Biochemist: The target is a carrier domain-containing protein from Rosistilla: MTSKTRPEILSELQEILSDFQGQTYDAPIDEQTMFFQDLGFASIDAVVLGETLEEHFQTKLDFNPFLSELAAKQVKDLQVGELVDFLHRSL

The starting nanobody, numbered sequentially along its chain, is: QVQLQESGGGLVQAGGSLRLSCAASGRTSFIIAMGWFRQAPGKEREFVTAISWSGGSTNYADSVKGRFTISRDNAKNTAYLQMNSLKPEDTAVYYCAGGPLFLLESERDVAYWGQGTQVTVSS

In silico complex, binder last:
Amino acid sequence: MTSKTRPEILSELQEILSDFQGQTYDAPIDEQTMFFQDLGFASIDAVVLGETLEEHFQTKLDFNPFLSELAAKQVKDLQVGELVDFLHRSL
Amino acid sequence: QVQLQESGGGLVQAGGSLRLSCAASGRTSFIIAMGWFRQAPGKEREFVTAISWSGGSTNYADSVKGRFTISRDNAKNTAYLQMNSLKPEDTAVYYCAGGPLFLLESERDVAYWGQGTQVTVSS
Repeated sequence: MTSKTRPEILSELQEILSDFQGQTYDAPIDEQTMFFQDLGFASIDAVVLGETLEEHFQTKLDFNPFLSELAAKQVKDLQVGELVDFLHRSL
Repeated sequence: QVQLQESGGGLVQAGGSLRLSCAASGRTSFIIAMGWFRQAPGKEREFVTAISWSGGSTNYADSVKGRFTISRDNAKNTAYLQMNSLKPEDTAVYYCAGGPLFLLESERDVAYWGQGTQVTVSS
């Protein structure tokens, strides 16, 4: 059994995002992609994604500290790479 | 499934005070911010205030700064809104709001809404 690498996590996340809730995206999704600005996420989409990730990875993920840290910086968006880093340290 | 339940609304004279409560139940791990929006008759729903899960970040609409104070008890998954020096223009239905976003500033930040509680401020 091996821990997932960042590239493996990114690849799996890209697969999940490629038709997330019936949406398709014209531009490639990479680590610099912004969930809200680039992918058009609303708040409920973030919740659904979090639930989808827990199901996909078959584990409970503690999103509160991660999202609270971002709120302290008052950043209104999230990069795909930031989520990959969180998943890498959580998985 | 998350439920938000407001309480504490009512009728109060101008200059008076009310305290609203909002209790969250269900899967609350995605409720990073809690707050209130309000909707006066014939108007769009507007942001009032929000507080982060840690309590270290708060935001207030200009119209309520200095009069309203938001607080949060994470052990009870409950937010409180102390409304002082109430004015007739504060009359509205107050909706508790919650979401996974960093701080609630607009409706697109909201994933969960309460049913609303009426606050009426008489002259």

Structural biologist: Every structure and binding effect here is computed rather than measured.

Biochemist: Are E105Q and A111M, both in the nanobody's CDR3, expected to increase affinity?

Structural biologist: No, a decrease is expected. The pair removes a negative charge and lengthens a small side chain. Neither design has a reliably modelled placement on the target, so contacts can't explain the drop. The starting design remains the parent, our best so far.

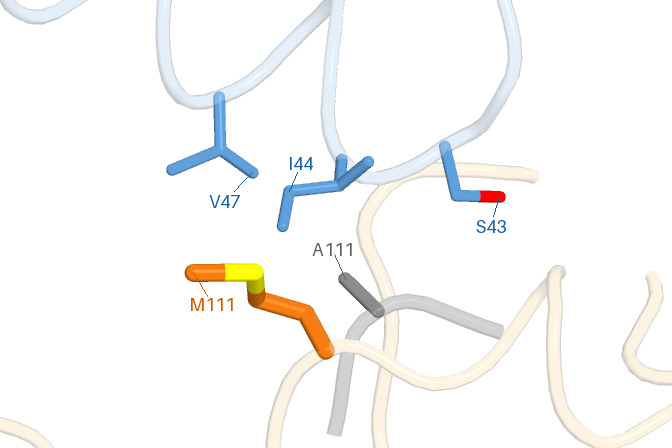
A111M near target Ser43, Ile44 and Val47, with the old side chain gray, the new one orange and target residues blue. Dashes in these pictures mark polar contacts in a single prediction; the text counts only contacts that most of the models share.

Biochemist: What are G99L and F102Y, also in CDR3, likely to do to binding?

Structural biologist: Likely diminish it. Leucine restricts the backbone more than glycine, and tyrosine adds a hydroxyl to the ring. The binding geometry is still uncertain, so I can't blame either replacement. Both are dropped.

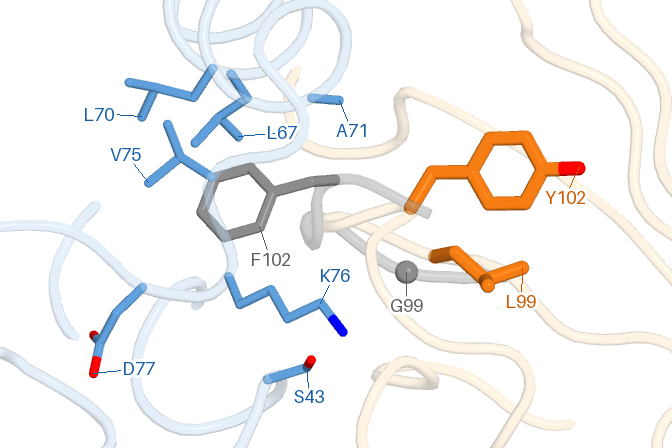
G99L and F102Y, with target residues including Ser43, Leu67, Ala71 and Lys76.

Biochemist: Suppose I order the CDR3 variant with A111S and Y112W. Does it bind better or worse than the parent?

Structural biologist: Worse, by prediction. Serine adds polarity and tryptophan enlarges an aromatic side chain, but there is no trustworthy interface to interpret. The parent stays.

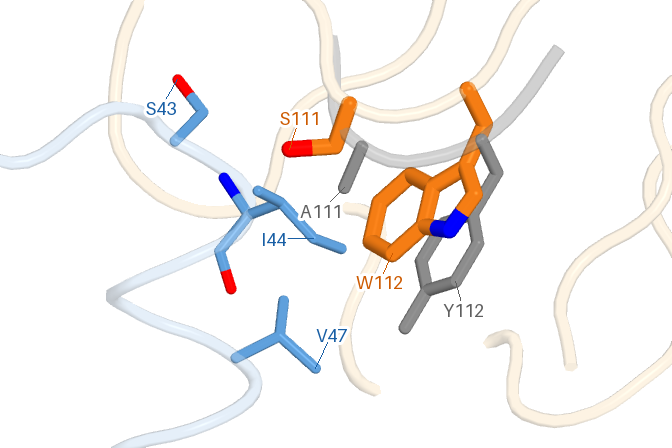
A111S and Y112W beside target Ser43, Ile44 and Val47.

Biochemist: Tell me whether F102Y improves affinity when paired with A111L.

Structural biologist: No, predicted affinity drops, so we keep the parent. The placement remains unresolved. Every step that replaces the binder's Ala111 has lost so far, but always with a second replacement that could be responsible.

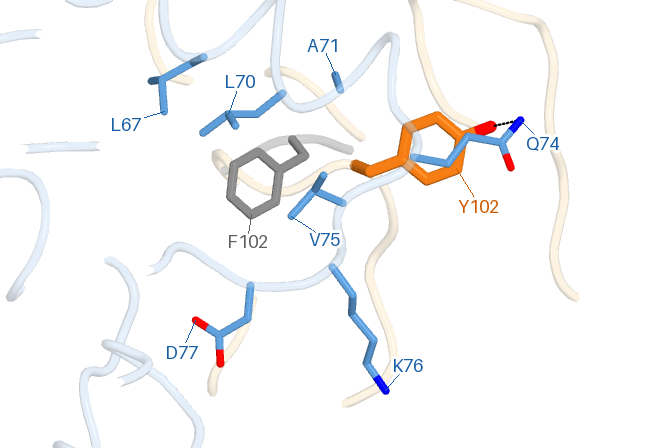
F102Y with target residues including Ala71, Gln74, Val75 and Lys76.

Biochemist: How should E105T with S106T, in CDR3, rank against the parent?

Structural biologist: Above it in predicted binding, so both are carried forward. The nanobody now has a credible position on the target, though neither threonine makes a consistent contact with it. Removing a charge and adding branched side chains may favor a useful loop shape, but that is inference.

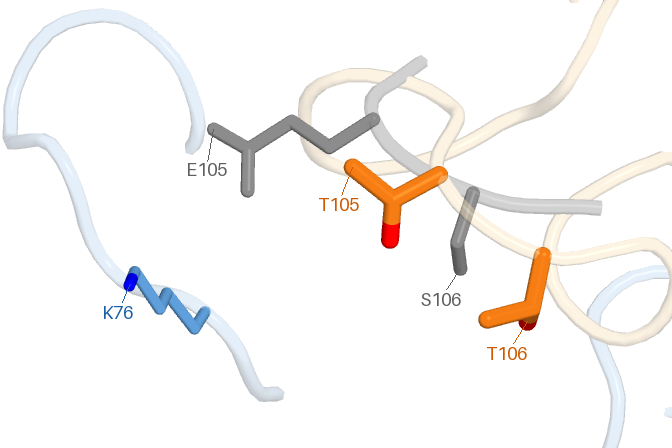
E105T and S106T, shown with target Lys76.

Biochemist: Is I32V in CDR1, together with F102Y, expected to increase affinity?

Structural biologist: Yes, a large increase is expected, and this becomes the parent. The binder's Ile32 rests against target Leu67 and Ser68; the shorter valine keeps those and adds Ala71. Its Phe102 lies against target Val75 and Lys76, while tyrosine also reaches Ala71 and Gln74. The loops may fit more closely around the helix bearing Ala71. I can't divide the credit, and F102Y appears in earlier losing pairs, so context may matter.

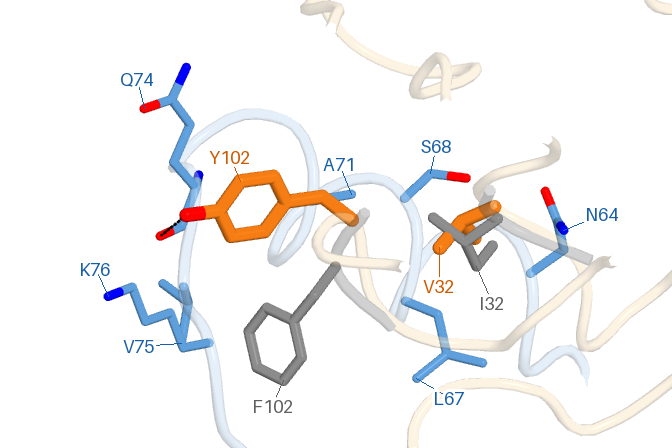
I32V and F102Y with target Leu67, Ser68, Ala71, Gln74, Val75 and Lys76.

Biochemist: What are F30E in CDR1 and L103V in CDR3 likely to do?

Structural biologist: Likely diminish binding sharply. In the parent, the binder's Phe30 sits against target Val47, Gly50 and Phe63, and its Leu103 touches target Lys76. The variant has no dependable placement. Putting a carboxylate on that nonpolar patch is plausibly costly, though shortening the leucine may contribute. Neither is kept.

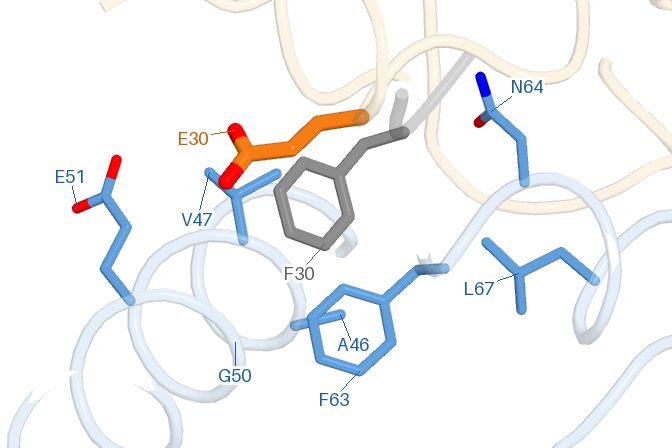
F30E amid target residues including Val47, Gly50, Glu51 and Phe63.

Biochemist: If I order L101M with Y102H, both in CDR3, do I get better or worse binding?

Structural biologist: Much worse, the predictions say, so the parent stands. Methionine keeps Leu101's contact with target Phe36 and adds Lys76, but histidine holds only Ala71, giving up Gln74, Val75 and Lys76. Elsewhere, the binder's Pro100 gains target Val47, and its Arg27 comes near the like-charged target Lys60. The smaller, more polar ring may cover its patch poorly, and that repulsion could add to the cost.

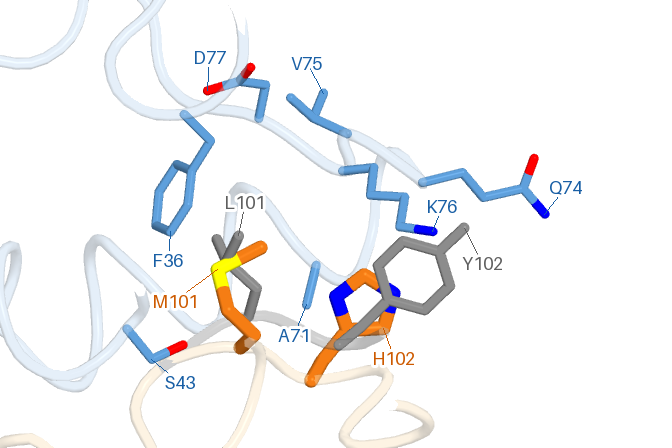
L101M and Y102H with target residues including Phe36, Ala71, Gln74, Val75 and Lys76.

Biochemist: Do L103I and R108Y in CDR3 improve affinity?

Structural biologist: No, computed affinity falls a long way, and both are discarded. Isoleucine touches target Lys76 just as leucine does. The binder's Arg108, however, hydrogen-bonds to the backbone of target Gly40 and Phe41 and leans on Ala42. Tyrosine loses these, retaining only its main-chain hydrogen bonding to target Ser43. Arginine's long, flexible hydrogen-bond donor suits exposed backbone carbonyls, so its loss is the likelier cause.

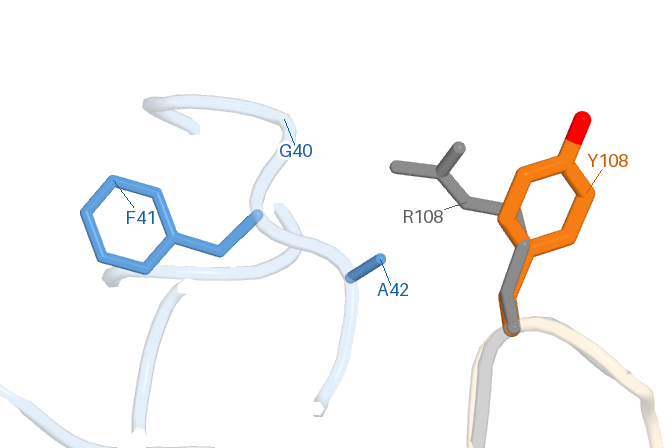
R108Y beside target Gly40, Phe41 and Ala42.

Biochemist: Where should T28R in CDR1, combined with Y102H, rank?

Structural biologist: Below the parent in predicted binding, so it isn't adopted. The binder's Thr28 only grazes target Asn64, whereas arginine there makes a hydrogen bond to it through the main chain. Histidine keeps target Ala71, Gln74 and Lys76 this time but loses Val75. Both histidine variants lose, which suggests a preference for a larger, less polar ring, though neither tests it alone.

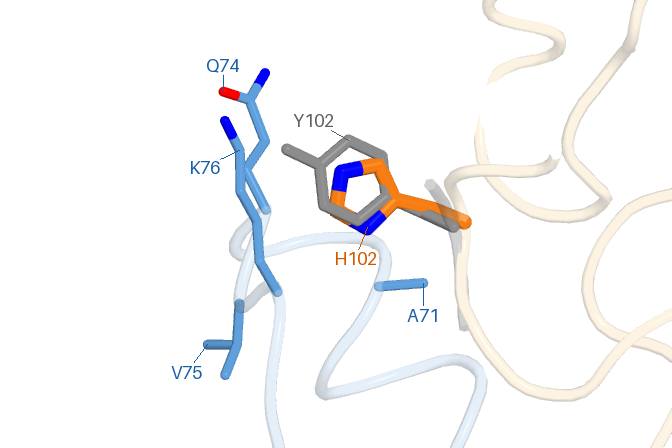
Y102H with target Ala71, Gln74, Val75 and Lys76.

Biochemist: Are S52E and W53L, in CDR2, expected to increase affinity?

Structural biologist: Yes, an increase is expected, and both join the parent. The binder's Ser52 just brushes target Ala71, while the longer glutamate settles against it, with no salt bridge apparent. Neither tryptophan nor leucine at 53 contacts the target consistently. The added packing may help, but so might removing a bulky ring.

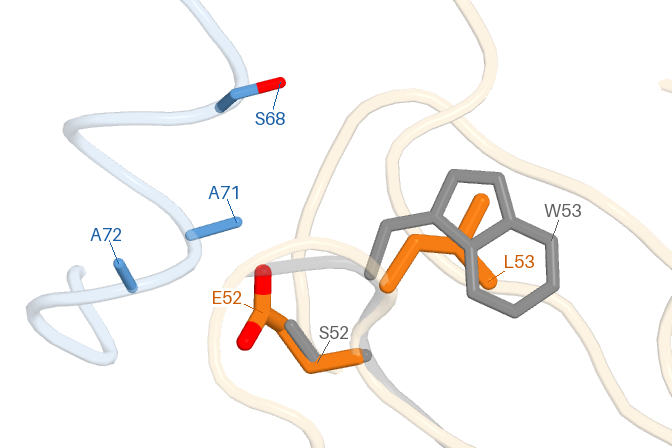
S52E and W53L near target Ser68, Ala71 and Ala72.

Biochemist: What are Y102F and V110A in CDR3 likely to do to binding?

Structural biologist: Likely next to nothing, so the parent is unchanged. Phenylalanine keeps target Ala71, Gln74 and Lys76 but loses Val75, and the hydrogen bond from the binder's Ser57 to target Gln74 disappears. Valine and alanine at 110 both merely skim target Ser43. Unless the replacements offset each other, the hydroxyl at 102 looks dispensable, and losing Val75 alone wouldn't explain the histidine results.

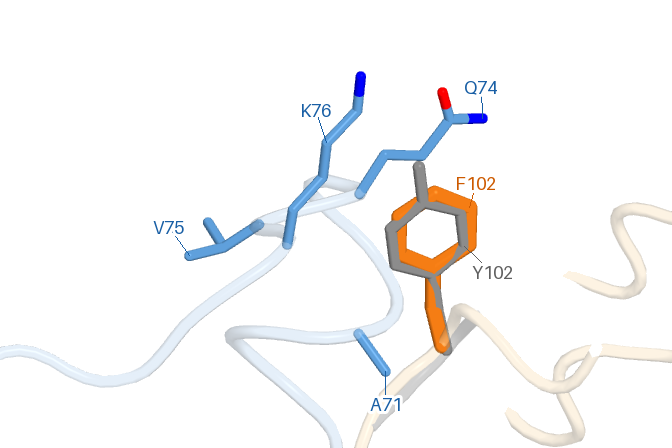
Y102F with target Ala71, Gln74, Val75 and Lys76.

Biochemist: Say I order P100L with R108Q, in CDR3. Does it bind better or worse?

Structural biologist: Worse; modelled binding drops and the parent stays. Leucine extends Pro100's contact with target Ser43 to Ala46 and Leu67. Glutamine still hydrogen-bonds to Ser43 through its main chain, but loses arginine's bond to target Gly40 and its contact with Ala42. As with tyrosine, losing that side-chain grip probably hurts, although proline's rigidity may also be missed.

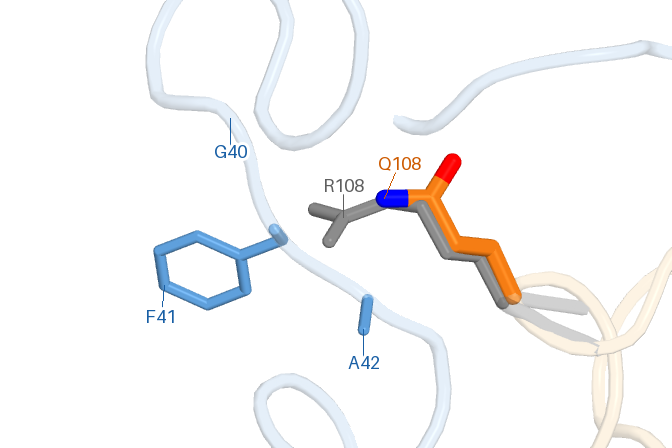
R108Q beside target Gly40, Phe41 and Ala42.

Biochemist: Tell me whether F30P with V32G, in CDR1, improves affinity.

Structural biologist: No, predicted affinity drops steeply, and neither is retained. The parent's Phe30 covers target Val47, Gly50, Phe63 and Leu67, and its Val32 covers Leu67, Ser68 and Ala71. With proline and glycine, the nanobody has no well-defined position. They remove much nonpolar surface and alter backbone flexibility, and either effect could undo the fit.

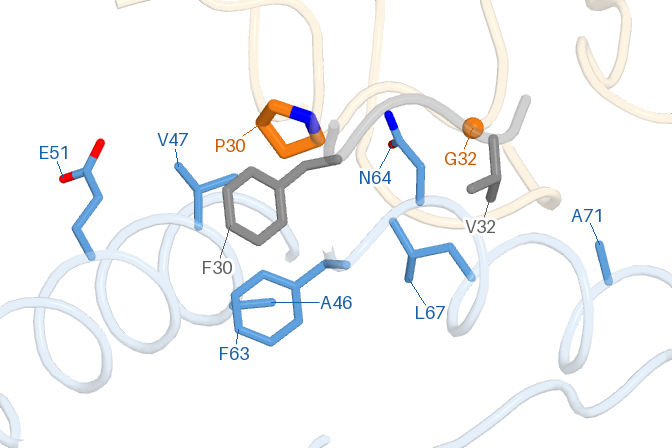
F30P and V32G with target residues including Val47, Phe63, Leu67 and Ala71.

Biochemist: How should S54G in CDR2 with D109G in CDR3 rank?

Structural biologist: Far below the parent in predicted binding, so both are dropped. Glycine at 54 gives up serine's faint contact with target Ser68 and Ala72, while glycine at 109 preserves the main-chain bond to target Ser43. Larger losses occur elsewhere: the binder's Ser57 no longer bonds to target Gln74, and its Tyr102 leaves Val75 and Lys76. The glycines may loosen the loops that position those residues.

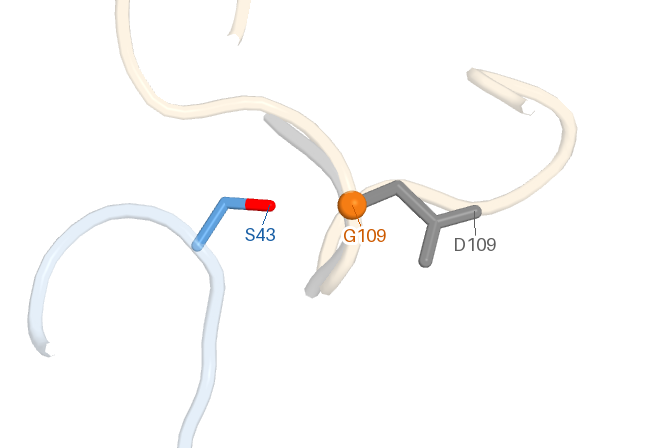
D109G next to target Ser43.

Biochemist: Are I31S in CDR1 and A111V in CDR3 expected to increase affinity?

Structural biologist: No, a large decrease is expected, and the parent stays. Its Ile31 hydrogen-bonds through the main chain to target Asn64, and its Ala111 fits against target Ser43 and Ile44. The variant can't be placed reliably. Serine could make the same bond, so the isoleucine side chain may support CDR1, or valine may crowd the target helix.

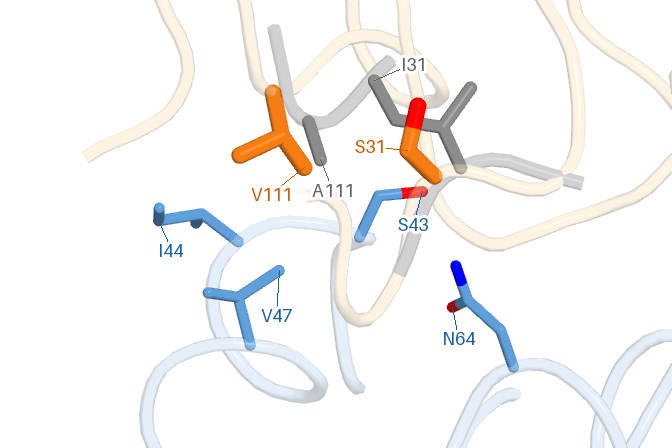
I31S and A111V with target Ser43, Ile44, Val47 and Asn64.

Biochemist: Which design is best overall?

Structural biologist: The one carrying I32V, S52E, W53L, F102Y, E105T and S106T. It is predicted to bind far better than the start, with a confidently modelled interface: QVQLQESGGGLVQAGGSLRLSCAASGRTSFIVAMGWFRQAPGKEREFVTAIELSGGSTNYADSVKGRFTISRDNAKNTAYLQMNSLKPEDTAVYYCAGGPLYLLTTERDVAYWGQGTQVTVSS

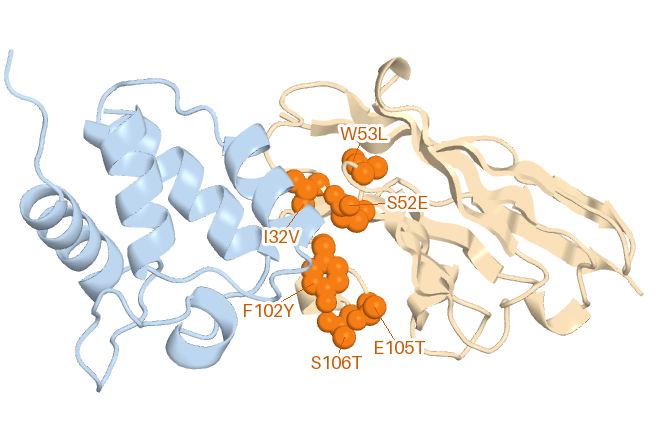
The final complex, with the target pale blue, the binder pale orange and the side chains that differ from the start as orange spheres.

Biochemist: What does this target want from a binder?

Structural biologist: The predictions favor nonpolar packing on its helices, flanked by hydrogen bonds. In CDR1, that means a large hydrophobic ring at 30 against target Val47, Gly50, Phe63 and Leu67, and a compact valine at 32 toward Ala71. The binder's Ser29 and Ile31 bond through their main chains to target Asn64, and its Arg27 forms a salt bridge with target Glu54, despite nearby Lys60. In CDR2, Glu52 rests on target Ala71.

In CDR3, they favor tyrosine or phenylalanine at 102 over target Ala71, Gln74 and Lys76, arginine at 108 for the target backbone at Gly40, and alanine at 111 against target Ser43 and Ile44. The binder's Leu101 and Tyr112 cover target Phe36 and Val47 respectively, and the threonines at 105 and 106 seem to help indirectly.

They disfavor charge or proline at 30, histidine at 102, replacing Arg108 or Ala111, and new glycines in the loops. Every step pairs its replacements, so each of these preferences remains an inference.